# Designing a nanobody against a streptococcal NrdI-like protein

The target was a putative NrdI-like protein from Streptococcus.

Target sequence: MITLVFYSLTGQCRRFVDKLGLLDTSIELKSTANYPRMTSPFILLVPSYDDSDVELVDDFLTENVALCQGLLGSGNRNFGPEFCKTARRYAQTYGLPILHEFEFNGTDQDLEYVKGILSHES

Starting nanobody, numbered sequentially along the chain: QVQLQESGGGLVQPGGSLRLSCAASGFTFSRATMSWVRQAPGEGREWVSDILPIIGATFYADSVKGRFTIARDNVKNTLYLLMDSLKSDDTAVYYCARREGVGGGGDLEGLHWGQGTQVTVSS

The two are predicted to dock like this:
């Protein structure tokens, strides 16, 4: 199972990870936490925020991009072109694929699809 | 300019096999989620399968699981659909599609479509 790393400022991504049943085995990026350099492949789940609100995630990716297998984005479709803007910016900046995008804390269909992604053996 | 050209369709008997191909250009194929979608006569479009970039995870509609296999060749920029144990219900135009950053697993929103190739399963 591929390691899930996530950031959650307002709790939507954390709720999604909780619904997956993976809170205890996932790595949450927190504003005050030191986190280790990744030693295994991972997938990054990120919400959509202003660039100043995700500097901790930017720093994490700069250190760990070589092991990042792709991105999951949480957003709000009411923002139109800015839907999942943080994940889309990282995809452009670091050359990473976006594997799935969903709204808020996700639907049952989103959970099933993401479980399939994380359970995939390469 | 994104281009997707499907080929390999045709007439086949029930229980037969067929391999569809899709030549892709105008985008970085190895970094894109690619999909197959089909449309039977008089019906809406039905998602068939996804293959993700990099990790290579594959997903299938329940109606085709165990019979169809999606594959990609990143050197040739070609997507494949290997269809086995074909049934009359599989008769449709099959479209290669590139997913444009939205959804997956049955979500047809955000797909860029090819022109299609006809598959007819008939005795």
């Amino acid at each position: 199972m591929i390691t899930l790393v996530f950031y959650s400022l307002t709790g939507q991504c954390r709720r999604f990870v909780d619904k997956l049943g993976l809170l205890d085995t996932s790595i949450e990026l927190k504003s005050t936490a030191n986190y280790p350099r990744m030693t295994s492949p991972f997938i990054l789940l990120v919400p959509s925020y202003d660039d100043s609100d995700v500097e901790l995630v930017d720093d994490f990716l700069t250190e760990n991009v070589a092991l990042c297998q792709g991105l999951l984005g949480s957003g709000n479709r009411n923002f139109g072109p800015e839907f999942c803007k943080t994940a889309r910016r990282y995809a452009q900046t670091y050359g990473l694929p976006i594997l799935h995008e969903f709204e808020f804390n996700g639907t049952d269909q989103d959970l099933e699809y993401v479980k399939g992604i994380l359970s995939h053996e390469s | 300019q994104v281009q997707l050209q499907e080929s390999g369709g045709g007439l086949v008997q029930p229980g037969g096999s067929l391999r569809l191909s899709c030549a892709a250009s105008g985008f970085t194929f190895s970094r894109a989620t690619m999909s197959w979608v089909r449309q039977a006569p008089g019906e809406g479009r039905e998602w068939v399968s996804d293959i993700l970039p990099i990790i290579g995870a594959t997903f299938y509609a329940d109606s085709v699981k165990g019979r169809f296999t999606i594959a990609r060749d990143n050197v040739k920029n070609t997507l494949y659909l290997l269809m086995d144990s074909l049934k009359s219900d599989d008769t449709a135009v099959y479209y290669c599609a590139r997913r444009e950053g939205v959804g997956g697993g049955g979500d047809l929103e955000g797909l860029h479509w090819g022109q299609g190739t006809q598959v007819t399963v008939s005795s």

Every structure and effect described here was computed rather than measured.

## CDR3 beside target Arg77 and His100

Round 1 made the mutation Glu109Asp in the binder's CDR3, where the glutamate had only grazed target Arg77. As a result, predicted affinity was essentially neither gained nor lost, and the starting design remained the running best. The shorter aspartate kept the charge but held no steady contact, suggesting that the glutamate's reach mattered little in this design.

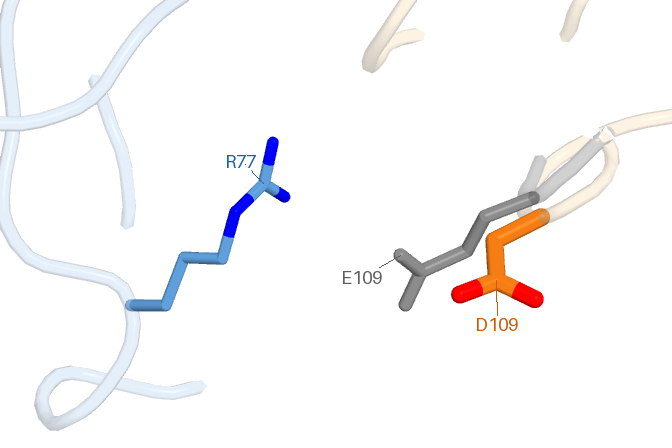
Glu109Asp beside target Arg77, with the old side chain in gray, the new one in orange and target residues in blue. Throughout, dashed lines are the polar contacts of just the one model drawn; the text counts only contacts that most of the models share.

Round 2 tried Gly103Ala, at a binder position in faint contact with target His100 and Glu101. This variant underperformed the running best in predicted binding. It could not be placed reliably on the target. With its neighbors as they stood, position 103 may have needed a backbone shape that favored glycine.

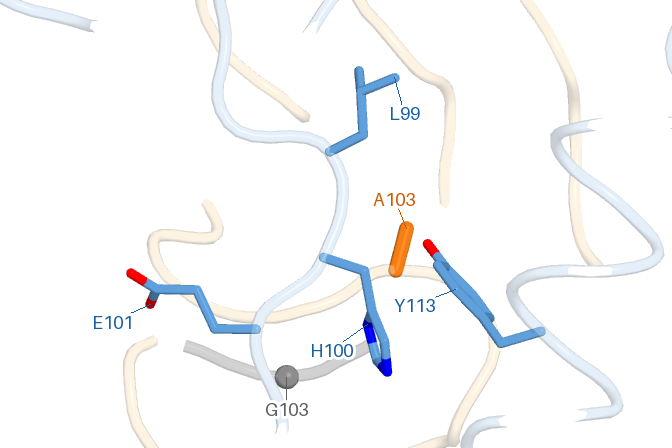
Gly103Ala, overlaid on the earlier pose, with target Leu99, His100, Glu101 and Tyr113.

Round 3 introduced Gly104Ile, replacing a glycine that brushed target His100 and Tyr113. Relative to the running best, the mutation weakened the modelled association. No dependable pose emerged; a branched side chain may have crowded the loop or restricted its backbone.

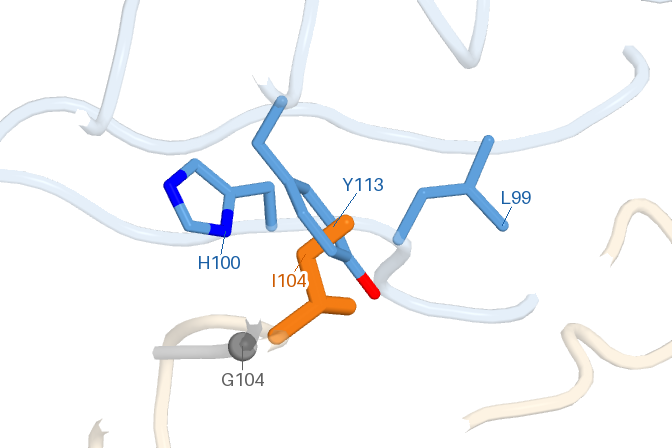
Gly104Ile, overlaid on the earlier pose, with target Leu99, His100 and Tyr113.

## The CDR2 turn and the CDR3 loop

Round 4 tested Ile55Val in CDR2. The isoleucine had rested against target Gln69 and hydrogen-bonded through its backbone to target His120. The variant was expected to fall short of the running best in binding. Its contacts were uncertain, but valine, one carbon smaller, perhaps covered too little surface.

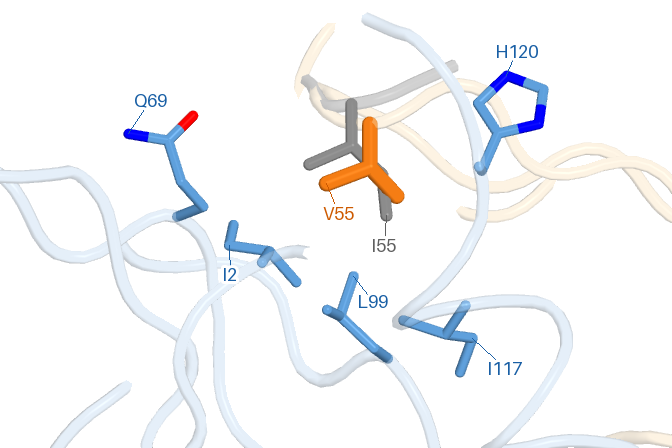
Ile55Val with target Gln69, Ile117 and His120.

Round 5 combined Gly56Leu/Gly104Glu. Binder Gly56 had lightly touched target His120, and binder Gly104 target His100 and Tyr113. Swapping in the pair was predicted to leave a weaker binder. Its placement was unclear, and losing either small, flexible glycine could have been responsible.

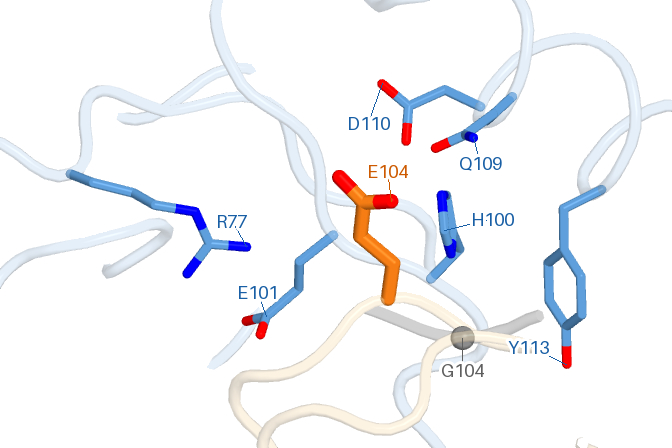
Gly104Glu with target Arg77, His100, Glu101 and Tyr113.

Round 6 made Asp107Asn, at a CDR3 aspartate in marginal contact with target Arg77. Predicted affinity was gained as a result, and the variant became the running best. The asparagine touched that arginine just as lightly, so the contacts did not explain why removing a negative charge helped.

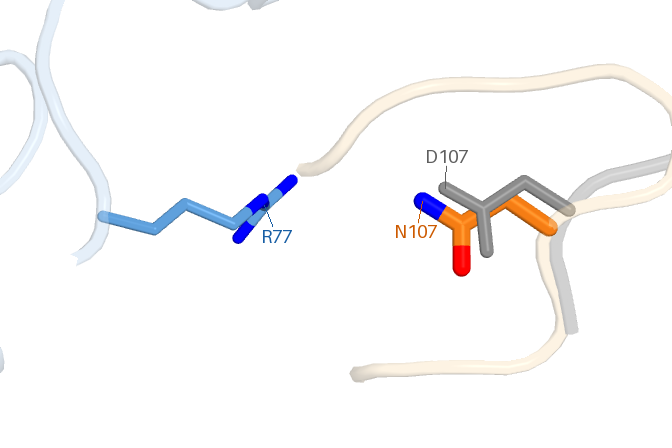
Asp107Asn beside target Arg77.

Round 7 added Gly103Pro to this design, in which the glycine still skimmed target His100 and Glu101. The variant underperformed the running best in computed binding by a wide margin. No reliable complex was obtained. Proline's ring restricts the backbone, probably in a way that this version of the loop could not accommodate.

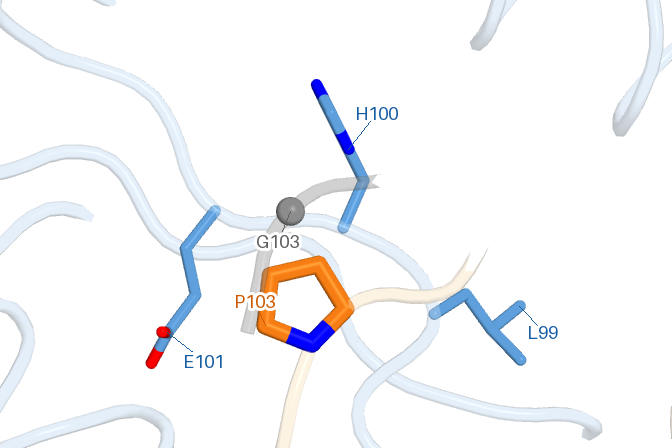
Gly103Pro with target Leu99, His100 and Glu101.

## CDR2 along target Tyr113 to His120

Round 8 tried Asp50Trp, replacing an aspartate that hydrogen-bonded to target Tyr113. Relative to the running best, it greatly weakened the predicted association. The pose was uncertain, but tryptophan cannot accept a hydrogen bond as a carboxylate does, and its bulk may also have interfered.

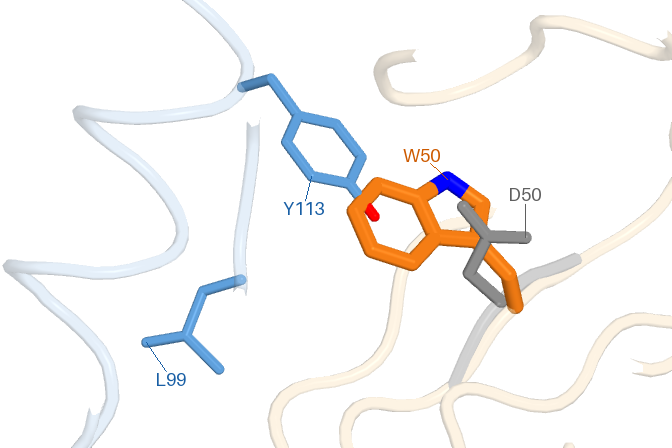
Asp50Trp, overlaid on the earlier pose, with target Leu99 and Tyr113.

Round 9 tested Ile55Tyr. In the running best, the isoleucine's one clear contact was its backbone hydrogen bond to target His120. The variant was expected to roughly equal the running best in binding, and was not kept. Tyrosine lay against target Ile2, His120 and Glu121, while binder Ile54 gained contact with target Leu99. The added packing may have offset the hydrogen bond, which no longer appeared.

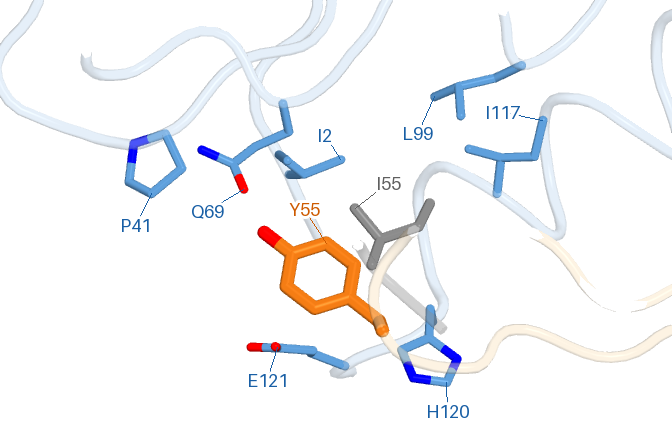
Ile55Tyr with target Ile2, Gln69, His120 and Glu121.

Round 10 paired Ile55Thr/Phe59Tyr. Binder Ile55 had its backbone bond to target His120, and binder Phe59 lay across Tyr113, Gly116 and Ile117 of a target helix. Swapping in both was predicted to leave a far weaker binder. There was no trustworthy pose. Each mutation put a hydroxyl on a nonpolar position, and either could have been costly to bury.

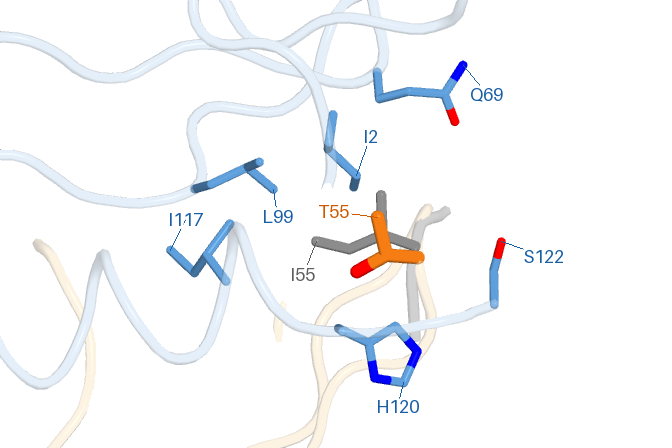
Ile55Thr, overlaid on the earlier pose, with target Gln69, Ile117 and His120.

## CDR3 at the target strand, CDR2 at the helix

Round 11 combined Gly101Ala/Gly103Pro. Binder Gly101 had grazed target Ile98 and Glu101, and binder Gly103 the strand residues His100 and Glu101 of the target. Much predicted affinity was lost as a result. The contacts could not be assigned, but the outcome resembled that of the proline alone, so the alanine evidently did not rescue it.

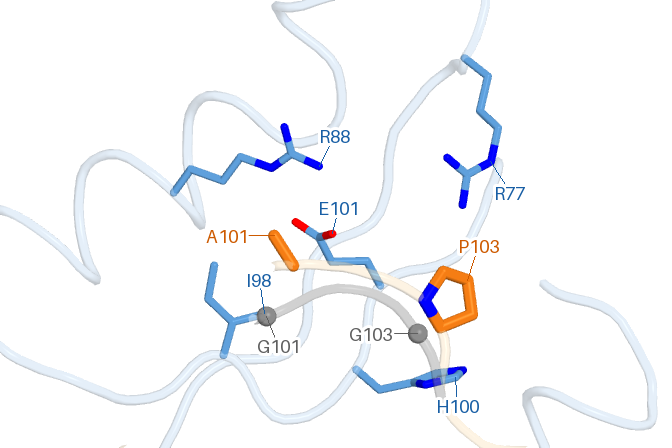
Gly101Ala/Gly103Pro with target Arg88, Ile98, His100 and Glu101.

Round 12 made Ala57Tyr/Phe59Gln. The alanine had sat against target His120, and the phenylalanine against target Tyr113, Gly116 and Ile117. The binder carrying both heavily underperformed the running best in modelled binding. It settled into no clear pose. Crowding at binder position 57, loss of the aromatic ring at 59, or both could account for this.

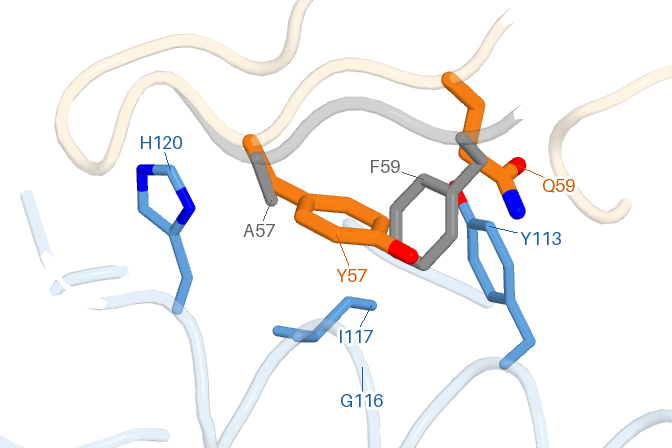
Ala57Tyr/Phe59Gln with target Tyr113, Gly116, Ile117 and His120.

Round 13 introduced Gly101Ala/Val102Gly. The old contacts were all slight: the glycine with target Ile98 and Glu101, the valine with target Arg77 and Glu101. Relative to the running best, the pair greatly strengthened the predicted association, and it was carried forward with Asp107Asn. Binder Ala101 only brushed target Arg88 and Glu101, but the backbone of binder Gly102 now hydrogen-bonded to target Glu101. Moving the flexible glycine one place along may have let the loop meet the strand, although neither mutation was tested alone.

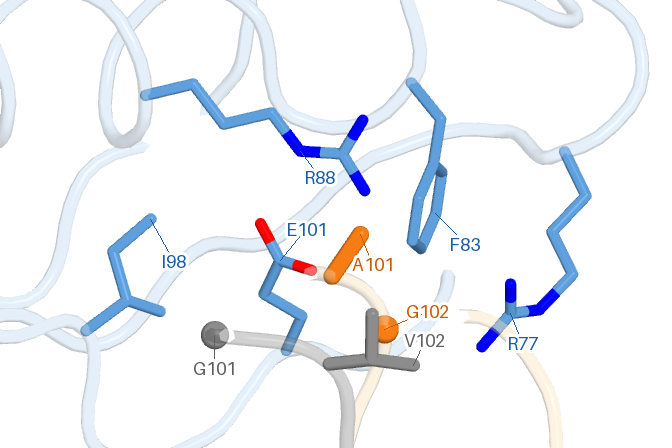
Gly101Ala/Val102Gly with target Arg77, Arg88, Ile98 and Glu101.

Round 14 tried Leu52Tyr/Ile55Asp. The leucine had packed against target Leu99 and Ile117; the isoleucine now met target Gln69 and Ile117 and kept its backbone bond to target His120. The variant was expected to fall far short of the running best in binding. Its position was unresolved. A larger ring or a new charge could each have disrupted this mostly hydrophobic patch.

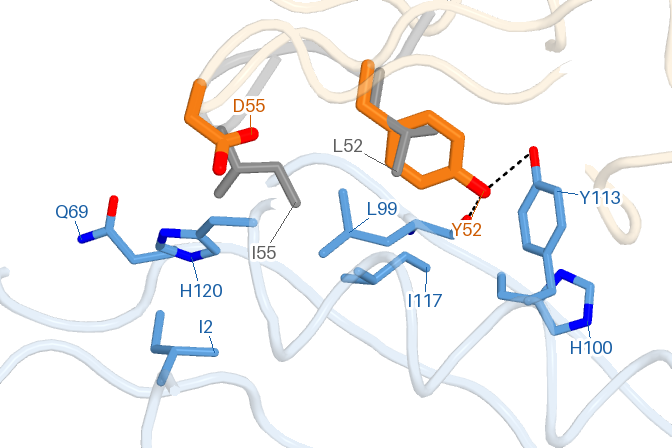
Leu52Tyr/Ile55Asp with target Gln69, Leu99, Ile117 and His120.

Round 15 applied Gly103Pro to the running best, whose glycine lightly touched target Arg77, His100 and Glu101. Swapping in proline was predicted to leave a stronger binder, which became the running best. Proline made the same faint contacts, so the gain probably came from loop shape. With glycine now just before it, the ring may have steadied a useful conformation, whereas after valine, in rounds 7 and 11, it had been strongly disfavored. A mutation's effect can reverse when its neighbors change.

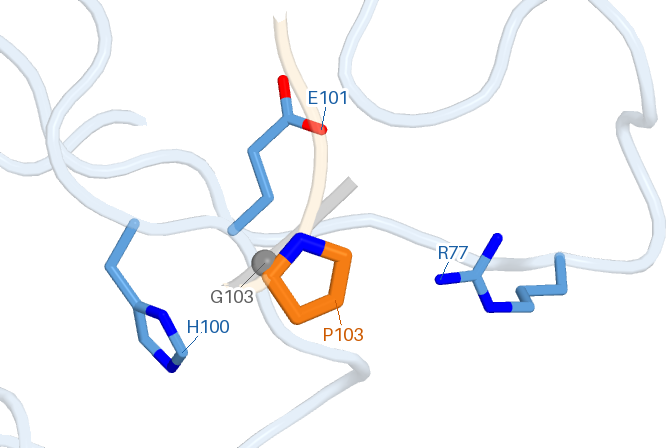
Gly103Pro with target Arg77, His100 and Glu101.

## Around target Tyr113 and Glu101

Round 16 made Phe59Ile, replacing the ring that spanned target Tyr113, Gly116 and Ile117. A great deal of predicted affinity was lost as a result. Isoleucine reached the first two but not the third. Binder Pro53 also lost its packing with target Leu99, and binder Ile54 with target Gln69. New packing of binder Asp50 against target Tyr113 and binder Pro103 against target Arg77 did not compensate. Hydrophobicity alone seemed insufficient; the broad ring may have helped seat all of CDR2.

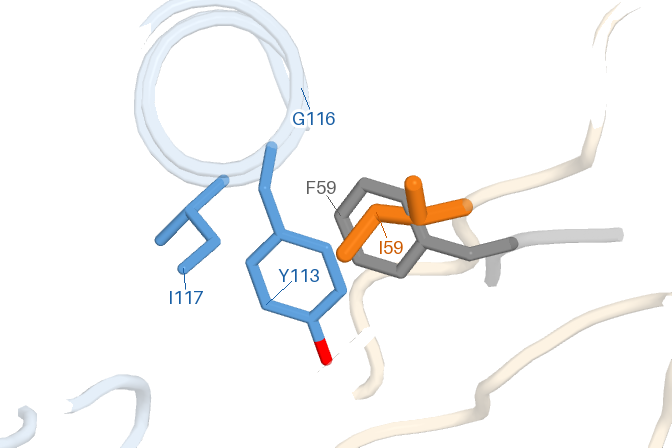
Phe59Ile with target Tyr113, Gly116 and Ile117.

Round 17 tested Asp50Tyr, at the binder's hydrogen-bond partner for target Tyr113. This variant greatly underperformed the running best in predicted binding. No pose could be trusted. As with tryptophan, a large aromatic residue probably could not stand in for a short, charged acceptor.

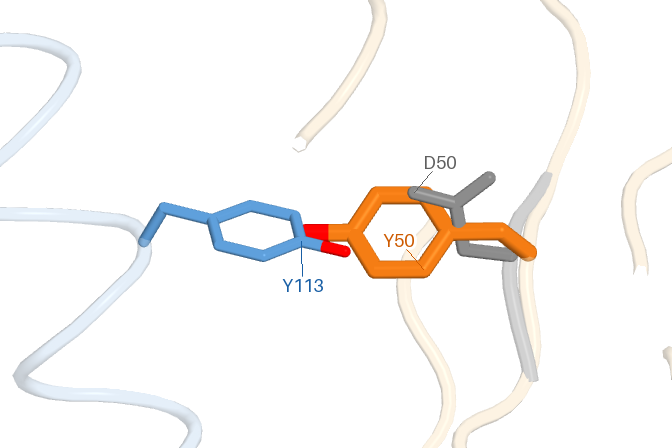
Asp50Tyr, overlaid on the earlier pose, with target Tyr113.

Round 18 introduced Gly102Arg, where the glycine's backbone hydrogen-bonded to target Glu101. Relative to the running best, it sharply weakened the computed association. The new contacts were uncertain. Although arginine can pair with glutamate, it may have disturbed the backbone geometry or been repelled by nearby target Arg77 and Arg88.

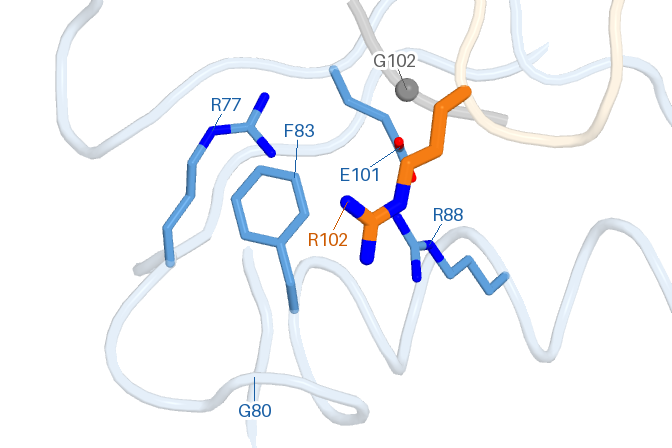
Gly102Arg with target Arg77, Phe83, Arg88 and Glu101.

## The whole interface

The best design overall came from round 15. It carried Gly101Ala/Val102Gly/Gly103Pro/Asp107Asn, all in CDR3, and was predicted to bind far better than the start, with a confidently modelled interface.

Final sequence: QVQLQESGGGLVQPGGSLRLSCAASGFTFSRATMSWVRQAPGEGREWVSDILPIIGATFYADSVKGRFTIARDNVKNTLYLLMDSLKSDDTAVYYCARREAGPGGGNLEGLHWGQGTQVTVSS

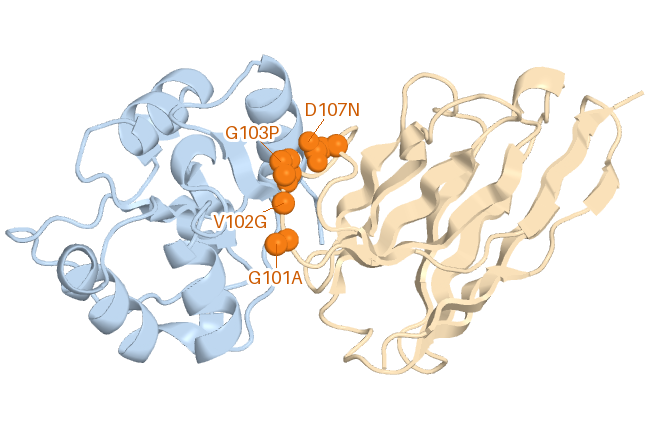
The final complex, with the target in pale blue, the binder in pale orange and the side chains that differ from the start as orange spheres.

The predictions favored a largely nonpolar CDR2 face. Binder Leu52, Pro53, Ile54 and Ile55 together covered target Gln69, Pro97, Leu99 and Ile117, while binder Ala57 met target His120. Along the target helix, the preferred binder residues were phenylalanine at 59 and a compact aspartate at 50, hydrogen-bonded to target Tyr113. Binder position 55 tolerated tyrosine but fared worse with the smaller valine. In CDR1, binder Arg31 hydrogen-bonded to the backbone of target Gly95, though it was never varied.

In CDR3, the predictions appeared to favor backbone fit: alanine, glycine, proline and glycine at binder positions 101 to 104, with neutral asparagine at 107. In the final model, the backbones of binder Gly102 and Gly104 hydrogen-bonded to target Glu101 and His100 respectively, and binder Glu109 formed a salt bridge with target Arg77.

The predictions disfavored large aromatics at binder position 50, isoleucine at 59, bulky replacements for the glycines at 102 and 104, and alanine or proline at 103 while valine remained at 102. Paired mutations that added polarity or bulk to the CDR2 face also fared poorly, although their individual effects were not separated.